# Nanobody variants against a helical face of an aryl-sulfate sulfotransferase

The target was a protein from Alphaproteobacteria annotated as an aryl-sulfate sulfotransferase, of which this sequence may be a single domain.

Target: MLKKRSFTIQGHRTSVALEPEFWAAFDEAVAHDRITPTGWITQLDEARSTPLASAIRVELLRRAGLKLKQVQPDQ

Starting nanobody (VHH): EVQLVESGGGLVQPGRSLTLSCAASGFTISGYVMGWYRQAPGKQRELVAAIFKDTTDYADSVKGRFTISRDNAKNSIYLQMNSLRPEDTALYYCAAYNFYTGALYWGQGTQVTVSS

The two are predicted to dock like this:
Amino acid sequence: MLKKRSFTIQGHRTSVALEPEFWAAFDEAVAHDRITPTGWITQLDEARSTPLASAIRVELLRRAGLKLKQVQPDQ
Amino acid sequence: EVQLVESGGGLVQPGRSLTLSCAASGFTISGYVMGWYRQAPGKQRELVAAIFKDTTDYADSVKGRFTISRDNAKNSIYLQMNSLRPEDTALYYCAAYNFYTGALYWGQGTQVTVSS
């Protein structure tokens, strides 16, 4: 089930719909980067070549994968 | 009890294909970020591919050659590896991560060796 959040991006109001699990990942990423939620999305929006929600999901997944790299394999 | 069991590794010639499987038990993969990682001797472990819901991501070195997929009914993920190169030689691990709980599981790994 998708959940919506709204942001003002470059003077334009935009709604983003993500799964709750992706919103949890988003909140973690925003806290880690020490940046506002809108700032986080704006940086990605400026760099993307795909639809915004898709770009957010891919970036959050990439971060999850890099986080797992930091943890030792099963002993 | 939680397990991730990789299979499908082996010795193959450059340019050939190989499919890895990872079967999960003790939890349902649909709620987890699932991923394939690899580690060659003397090198750091690296992400190969990850999948969550319908979203996938790949390391640059494997884009266009490798495909991650998920079968929730079999509680399994797969890695299709095409156009294999000697530099793909590594121990390949399956991993699972849950954003809500922080739960993290790793498999034991399956060896892939690409050599003439």
């Amino acid at each position: 089930m998708l959940k919506k959040r709204s942001f003002t991006i470059q003077g334009h109001r935009t709604s983003v719909a993500l799964e709750p699990e992706f919103w949890a990942a988003f909140d973690e990423a925003v806290a880690h980067d020490r940046i506002t939620p809108t700032g986080w999305i704006t940086q990605l929006d400026e760099a993307r070549s795909t639809p915004l929600a898709s770009a957010i999901r891919v970036e959050l997944l990439r971060r999850a994968g890099l986080k797992l790299k930091q943890v030792q394999p099963d002993q | 009890e939680v397990q991730l069991v990789e299979s499908g590794g082996g010795l193959v010639q450059p340019g050939r294909s190989l499919t890895l499987s990872c079967a999960a038990s003790g939890f349902t993969i649909s709620g987890y970020v699932m991923g394939w990682y690899r580690q060659a001797p003397g090198k750091q472990r690296e992400l190969v591919a990850a999948i969550f819901k319908d979203t996938t991501d790949y390391a640059d070195s494997v884009k266009g050659r490798f495909t991650i997929s998920r079968d929730n009914a079999k509680n399994s993920i797969y890695l299709q590896m095409n156009s294999l190169r000697p530099e793909d030689t590594a121990l390949y691990y399956c991993a699972a991560y849950n954003f809500y709980t922080g739960a993290l599981y790793w498999g034991q790994g399956t060896q892939v060796t690409v050599s003439s």

The site was mostly helical. One stretch of the target placed F22, A24 and A25 among the acidic E19, E21 and E28. Another, from R57 to P73, offered L61, A64, G65 and L68, bordered by basic side chains.

All structures and binding outcomes here were predicted by computation, and none came from an assay. Residues are numbered sequentially along each chain, without an antibody scheme. Each mutant was made from the template, meaning the best nanobody up to that point.

## 1. A50W

In CDR2, A50 rested against target L61 and was replaced by tryptophan. The substitution was predicted to impair binding. The mutant could not be placed reliably on the target, probably because an indole ring did not fit where a methyl group had been.

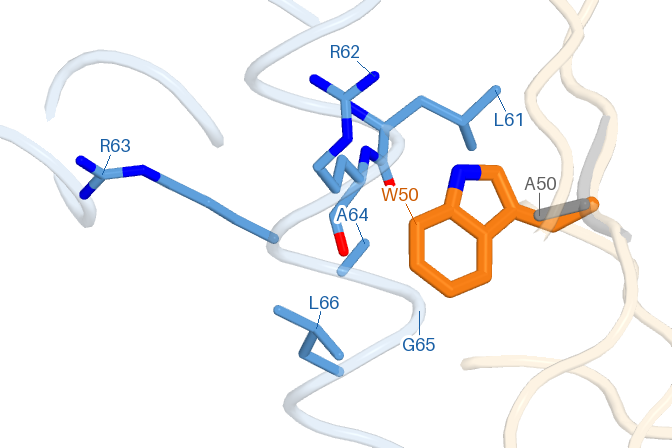
A50W laid onto the template's pose near target L61, A64 and G65, with the old side chain gray, the new one orange and target residues blue. These views use one predicted model apiece and draw its polar contacts as dashes; a bond that most other predictions lack is treated as absent in the text.

## 2. Y100I

Y100 in CDR3 lay against target P20, E21 and A24 and hydrogen-bonded to the backbone of P20 and E21. Isoleucine in its place was favored by the calculation, and this mutant became the template. I100 touched only target E21, while binder F99 gained target F22 and binder K53 lost its salt bridge to E21. The smaller side chain may have let the loop settle better, outweighing the lost polar bonds.

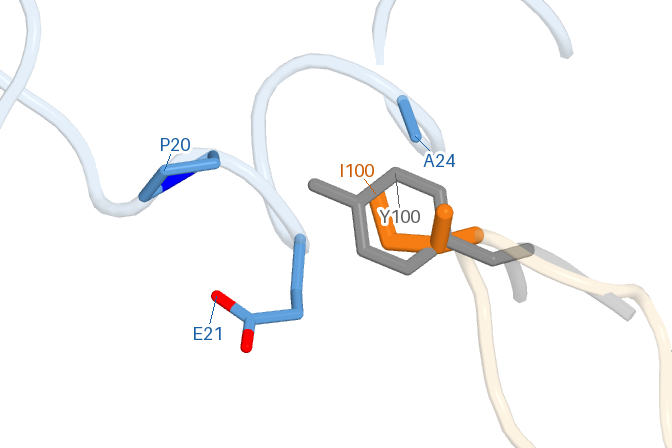
Y100I beside target P20, E21 and A24.

## 3. K53S

Serine replaced K53 of CDR2, which now leaned on target E19. Predicted binding was essentially unchanged, so lysine stayed. S53 only grazed E19, but binder F52 picked up that contact, perhaps making up the difference.

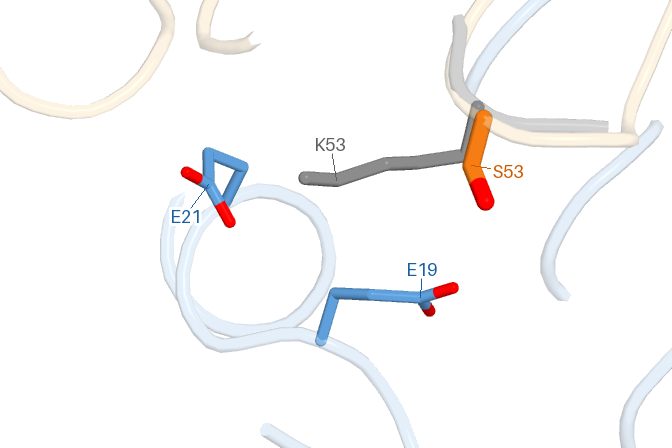
K53S with target E19 and E21.

## 4. I100L

Binder I100, in contact with target E21, was exchanged for its isomer leucine. The calculation had no real preference, and isoleucine was kept. L100 met the same glutamate, suggesting that the position of the branch mattered little.

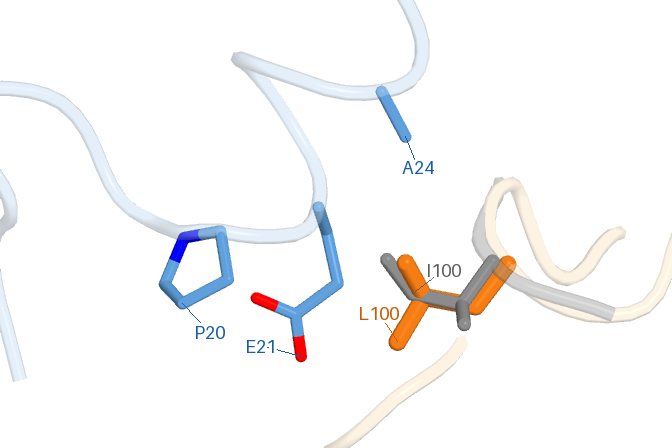
I100L near target P20, E21 and A24.

## 5. G31H

G31 in CDR1, which scarcely reached target E21, became histidine. The predicted effect was neutral, and the template stood. H31 did form a hydrogen bond to E21, but such a bond may gain little when it replaces bonds to water.

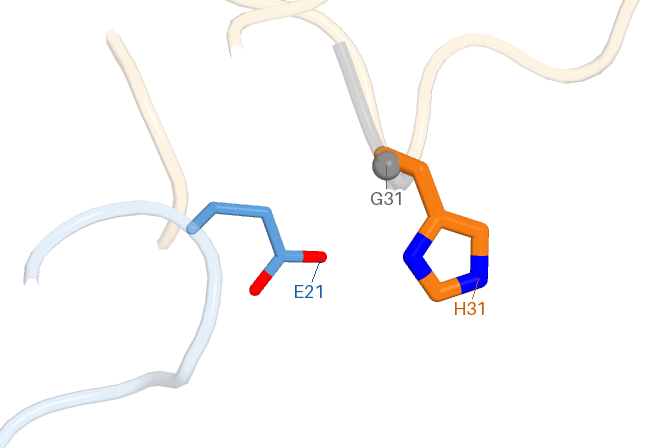
G31H and target E21.

## 6. Y97M

Y97 of CDR3 hydrogen-bonded to target K67 and lay against L68. Changing it to methionine made little predicted difference, and tyrosine remained. M97 lost the hydrogen bond but contacted target A64 as well as L68, plausibly an even trade of polar for nonpolar contact.

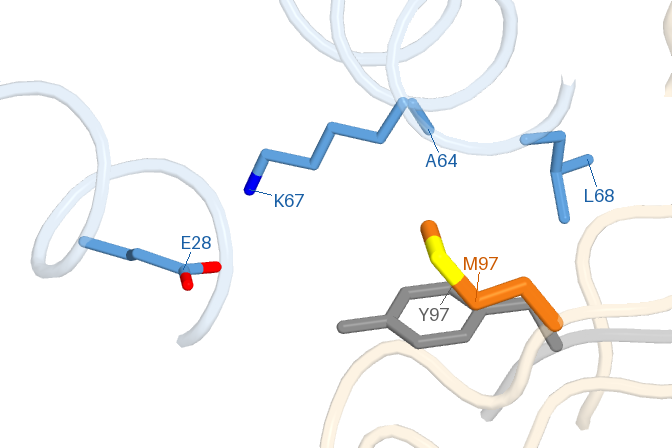
Y97M among target E28, A64, K67 and L68.

## 7. A50F

Phenylalanine was put in place of binder A50, next to target L61. The calculation disfavored it. F50 reached target F22, R57 and L61, but with the nanobody docked differently. Together with A50W, this suggested that the original arrangement had no room for an aromatic ring here.

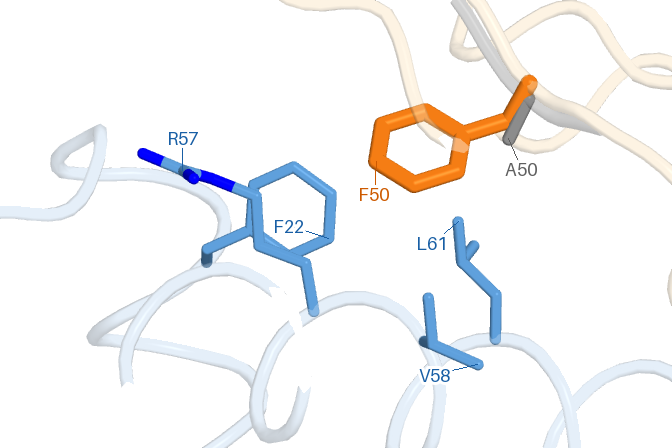
A50F with target F22, R57, V58 and L61, the template laid onto the mutant's pose.

## 8. F99D

F99 in CDR3 bridged the two stretches of the site, touching target E21, F22, A25 and A64. With aspartate there, the predicted effect was negative, and no dependable model of the complex emerged. A likely cause was the placing of a carboxylate on a nonpolar patch close to target E21 and E28.

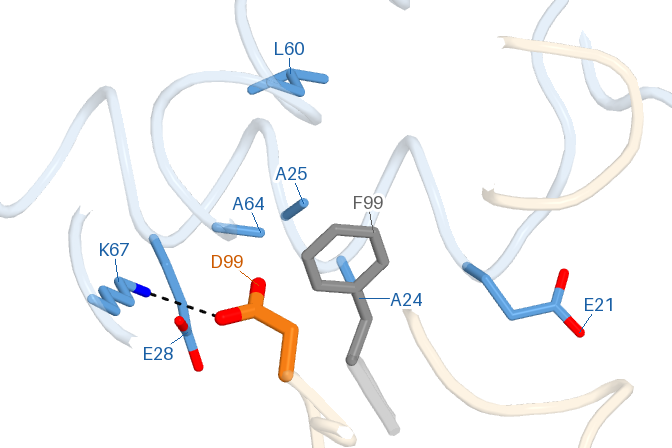
F99D with target E21, A25, E28 and A64.

## 9. T55S

T55 of CDR2, nestled against target R57, V58 and L61, was trimmed to serine. This was predicted to impair binding. S55 made only glancing contact with target F22, R57 and L61, so threonine's methyl group probably supplied useful packing.

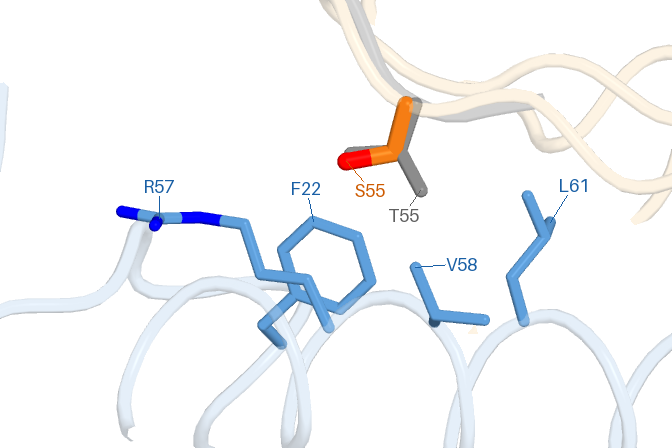
T55S beside target F22, R57, V58 and L61.

## 10. F99H

Histidine replaced binder F99, whose ring lay on target E21, F22, A25 and A64. The mutant was disfavored by the calculation. H99 kept target A25 and A64 and hydrogen-bonded to E28, but gave up E21 and F22. Binder I100 also lost E21, although binder K53 regained its salt bridge and reached F22, and binder V33 met A64. The gains may not have repaid the cost of partly burying a polar ring.

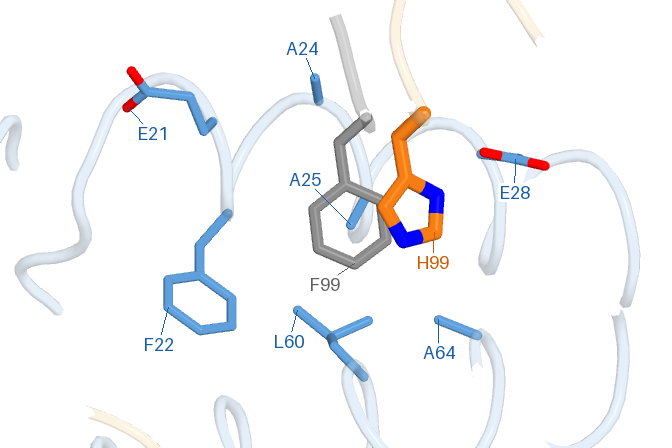
F99H among target E21, F22, A25, E28 and A64.

## 11. L104A

L104, late in CDR3, touched target L68 and was shortened to alanine. The substitution was predicted to improve binding and joined Y100I in the template. A104 merely brushed target L68, V71 and Q72. However, binder A95 now met L68, binder Y97 lay against target K67, and framework R45 hydrogen-bonded to the backbone of target K69. Removing bulk seemingly let the neighbors approach the helix.

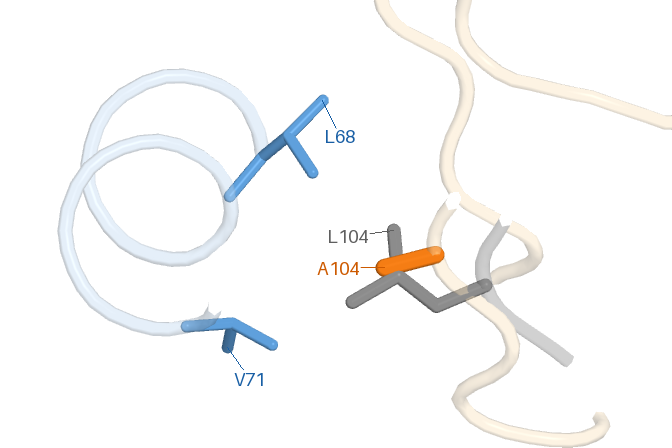
L104A with target L68 and V71.

## 12. F99N

In the new template, F99 still contacted target E21, F22, A25 and A64, and it was changed to asparagine. Computed binding stayed about level, so phenylalanine was retained. N99 held only E21. Elsewhere, binder F52, I100 and W106 gained target E19, P20 and P73, respectively, while binder T55 lost F22. These shifts may have compensated, and the phenyl ring was perhaps worth less than its contacts implied.

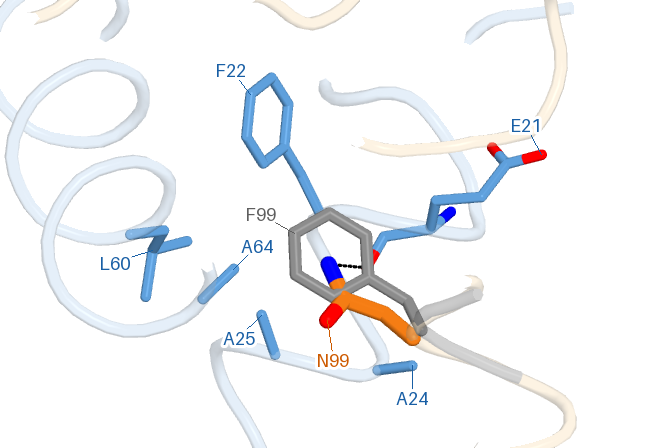
F99N near target E21, F22, A25 and A64.

## 13. F99M

Methionine took the place of binder F99 over target E21, F22, A25 and A64. The predicted effect was strongly positive, and the substitution was carried forward. M99 touched the same residues, so the contacts alone did not explain the gain. A flexible, nonpolar chain may have fitted between the helices more comfortably than a rigid ring, without the burial cost of a polar group.

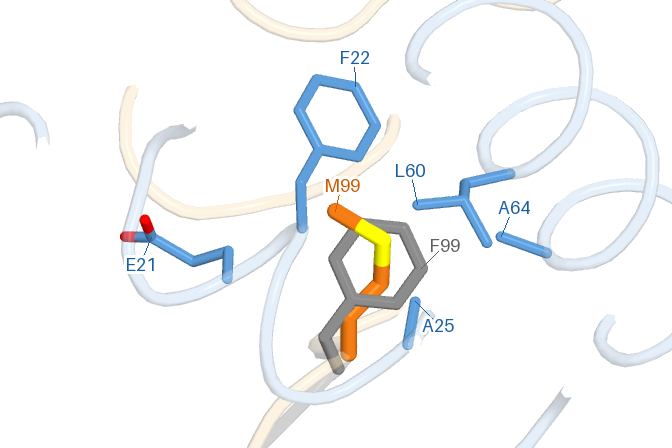
F99M with target E21, F22, A25 and A64.

## 14. T56A

T56 in CDR2, only just in reach of target V58 and L61, became alanine. The calculation was indifferent, and threonine stayed. A56 was equally peripheral, which probably explained the tolerance, although binder T55 lost target F22 and binder D57 lost target R62.

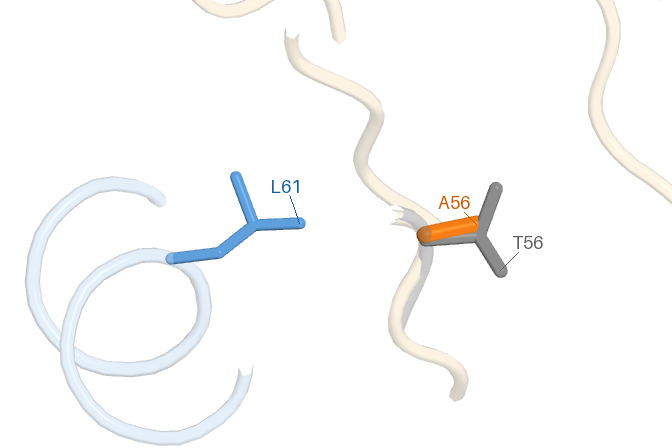
T56A and target L61.

## 15. Y97W

Binder Y97, by now lying along target A64, K67 and L68, was enlarged to tryptophan. The predicted effect was negative. W97 kept A64 and L68 and exchanged K67 for target G65, while binder M99 lost target A25. Since methionine had been tolerated at position 97, the likelier problem was bulk that disturbed the loop.

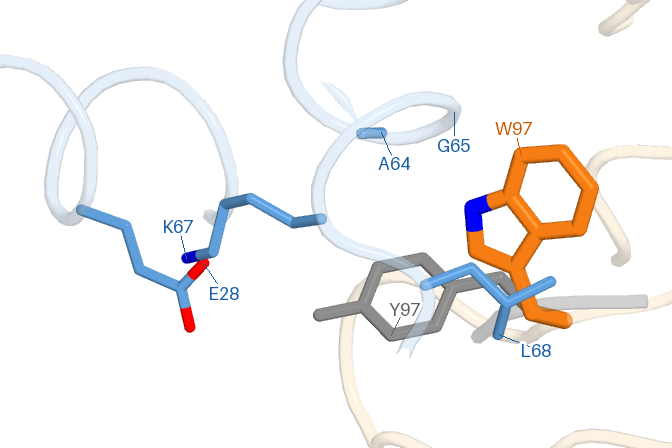
Y97W beside target A64, G65, K67 and L68.

## 16. S30E

S30 of CDR1 had no persistent contact with the target and was changed to glutamate. No appreciable effect was predicted, and serine was kept. E30 found no lasting partner either, presumably remaining in solvent.

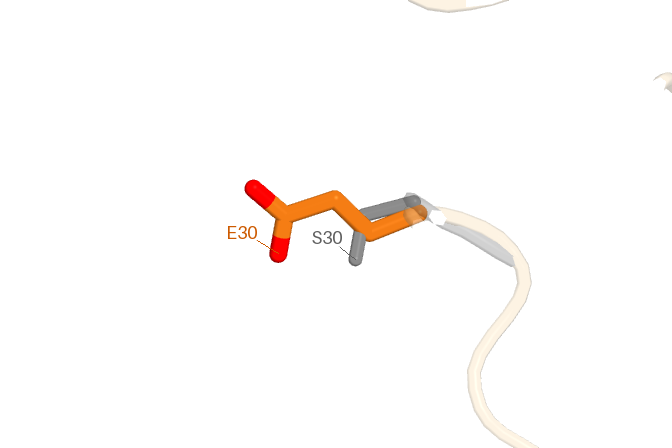
The S30E substitution, with no target residue near enough to be drawn.

## 17. F52V

Valine replaced F52 of CDR2, which covered target E19, E21 and F22. The change was predicted to impair binding. V52 touched target F22 and L61, and binder K53 recovered its salt bridge to E21. However, binder L47, T55 and D57 lost target G65, F22 and R62, respectively. The ring probably helped to seat this whole side of the nanobody.

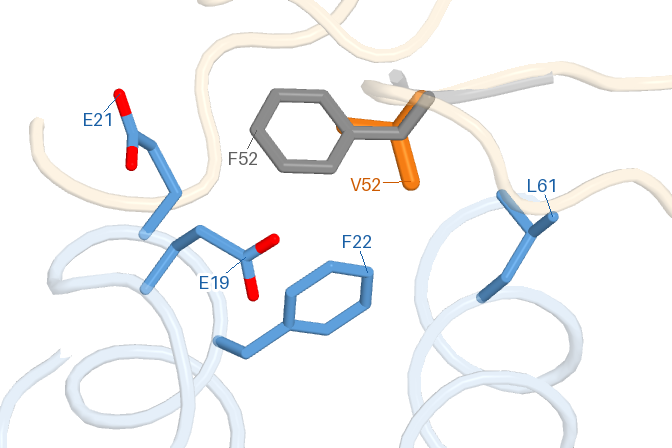
F52V among target E19, E21, F22 and L61.

## The resulting design

The best design was mutant 13, carrying Y100I, L104A and F99M. Its predicted binding was far better than that of the starting nanobody, and its interface was modelled with confidence.

Final nanobody: EVQLVESGGGLVQPGRSLTLSCAASGFTISGYVMGWYRQAPGKQRELVAAIFKDTTDYADSVKGRFTISRDNAKNSIYLQMNSLRPEDTALYYCAAYNMITGAAYWGQGTQVTVSS

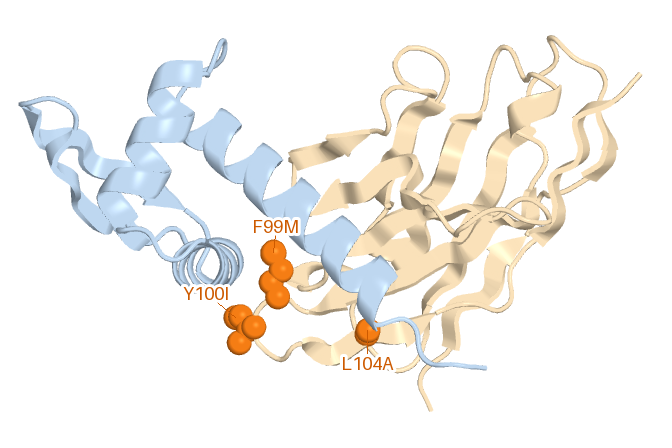
The final complex, with the target pale blue, the nanobody pale orange and the side chains of M99, I100 and A104 as orange spheres.

## What this target wants from a binder

The predictions favored nonpolar side chains of well-matched size. In CDR3 that meant methionine at 99, spanning target F22, A25 and A64, with isoleucine or leucine at 100 and a small alanine at 104. Tyrosine or methionine served at binder position 97, against target L68. In CDR2, the preference was for alanine at 50 over target L61, phenylalanine at 52 over target E19 to F22, and threonine at 55 against target R57, V58 and L61.

Framework Y37, R45, L47 and W106 covered the target from G65 to P73 in the final model, and binder V33 and D57 added contacts at target L61. These positions were never varied, so their preferences remained unknown.

The calculation disfavored aromatic bulk at binder position 50, tryptophan at 97, aspartate or histidine at 99, and the smaller side chains tried at 52 and 55. The substitutions at 30, 31, 53 and 56 mattered little. An added hydrogen bond or salt bridge was no guarantee of better predicted binding, which appeared to depend more on a close, uncrowded fit to the helices.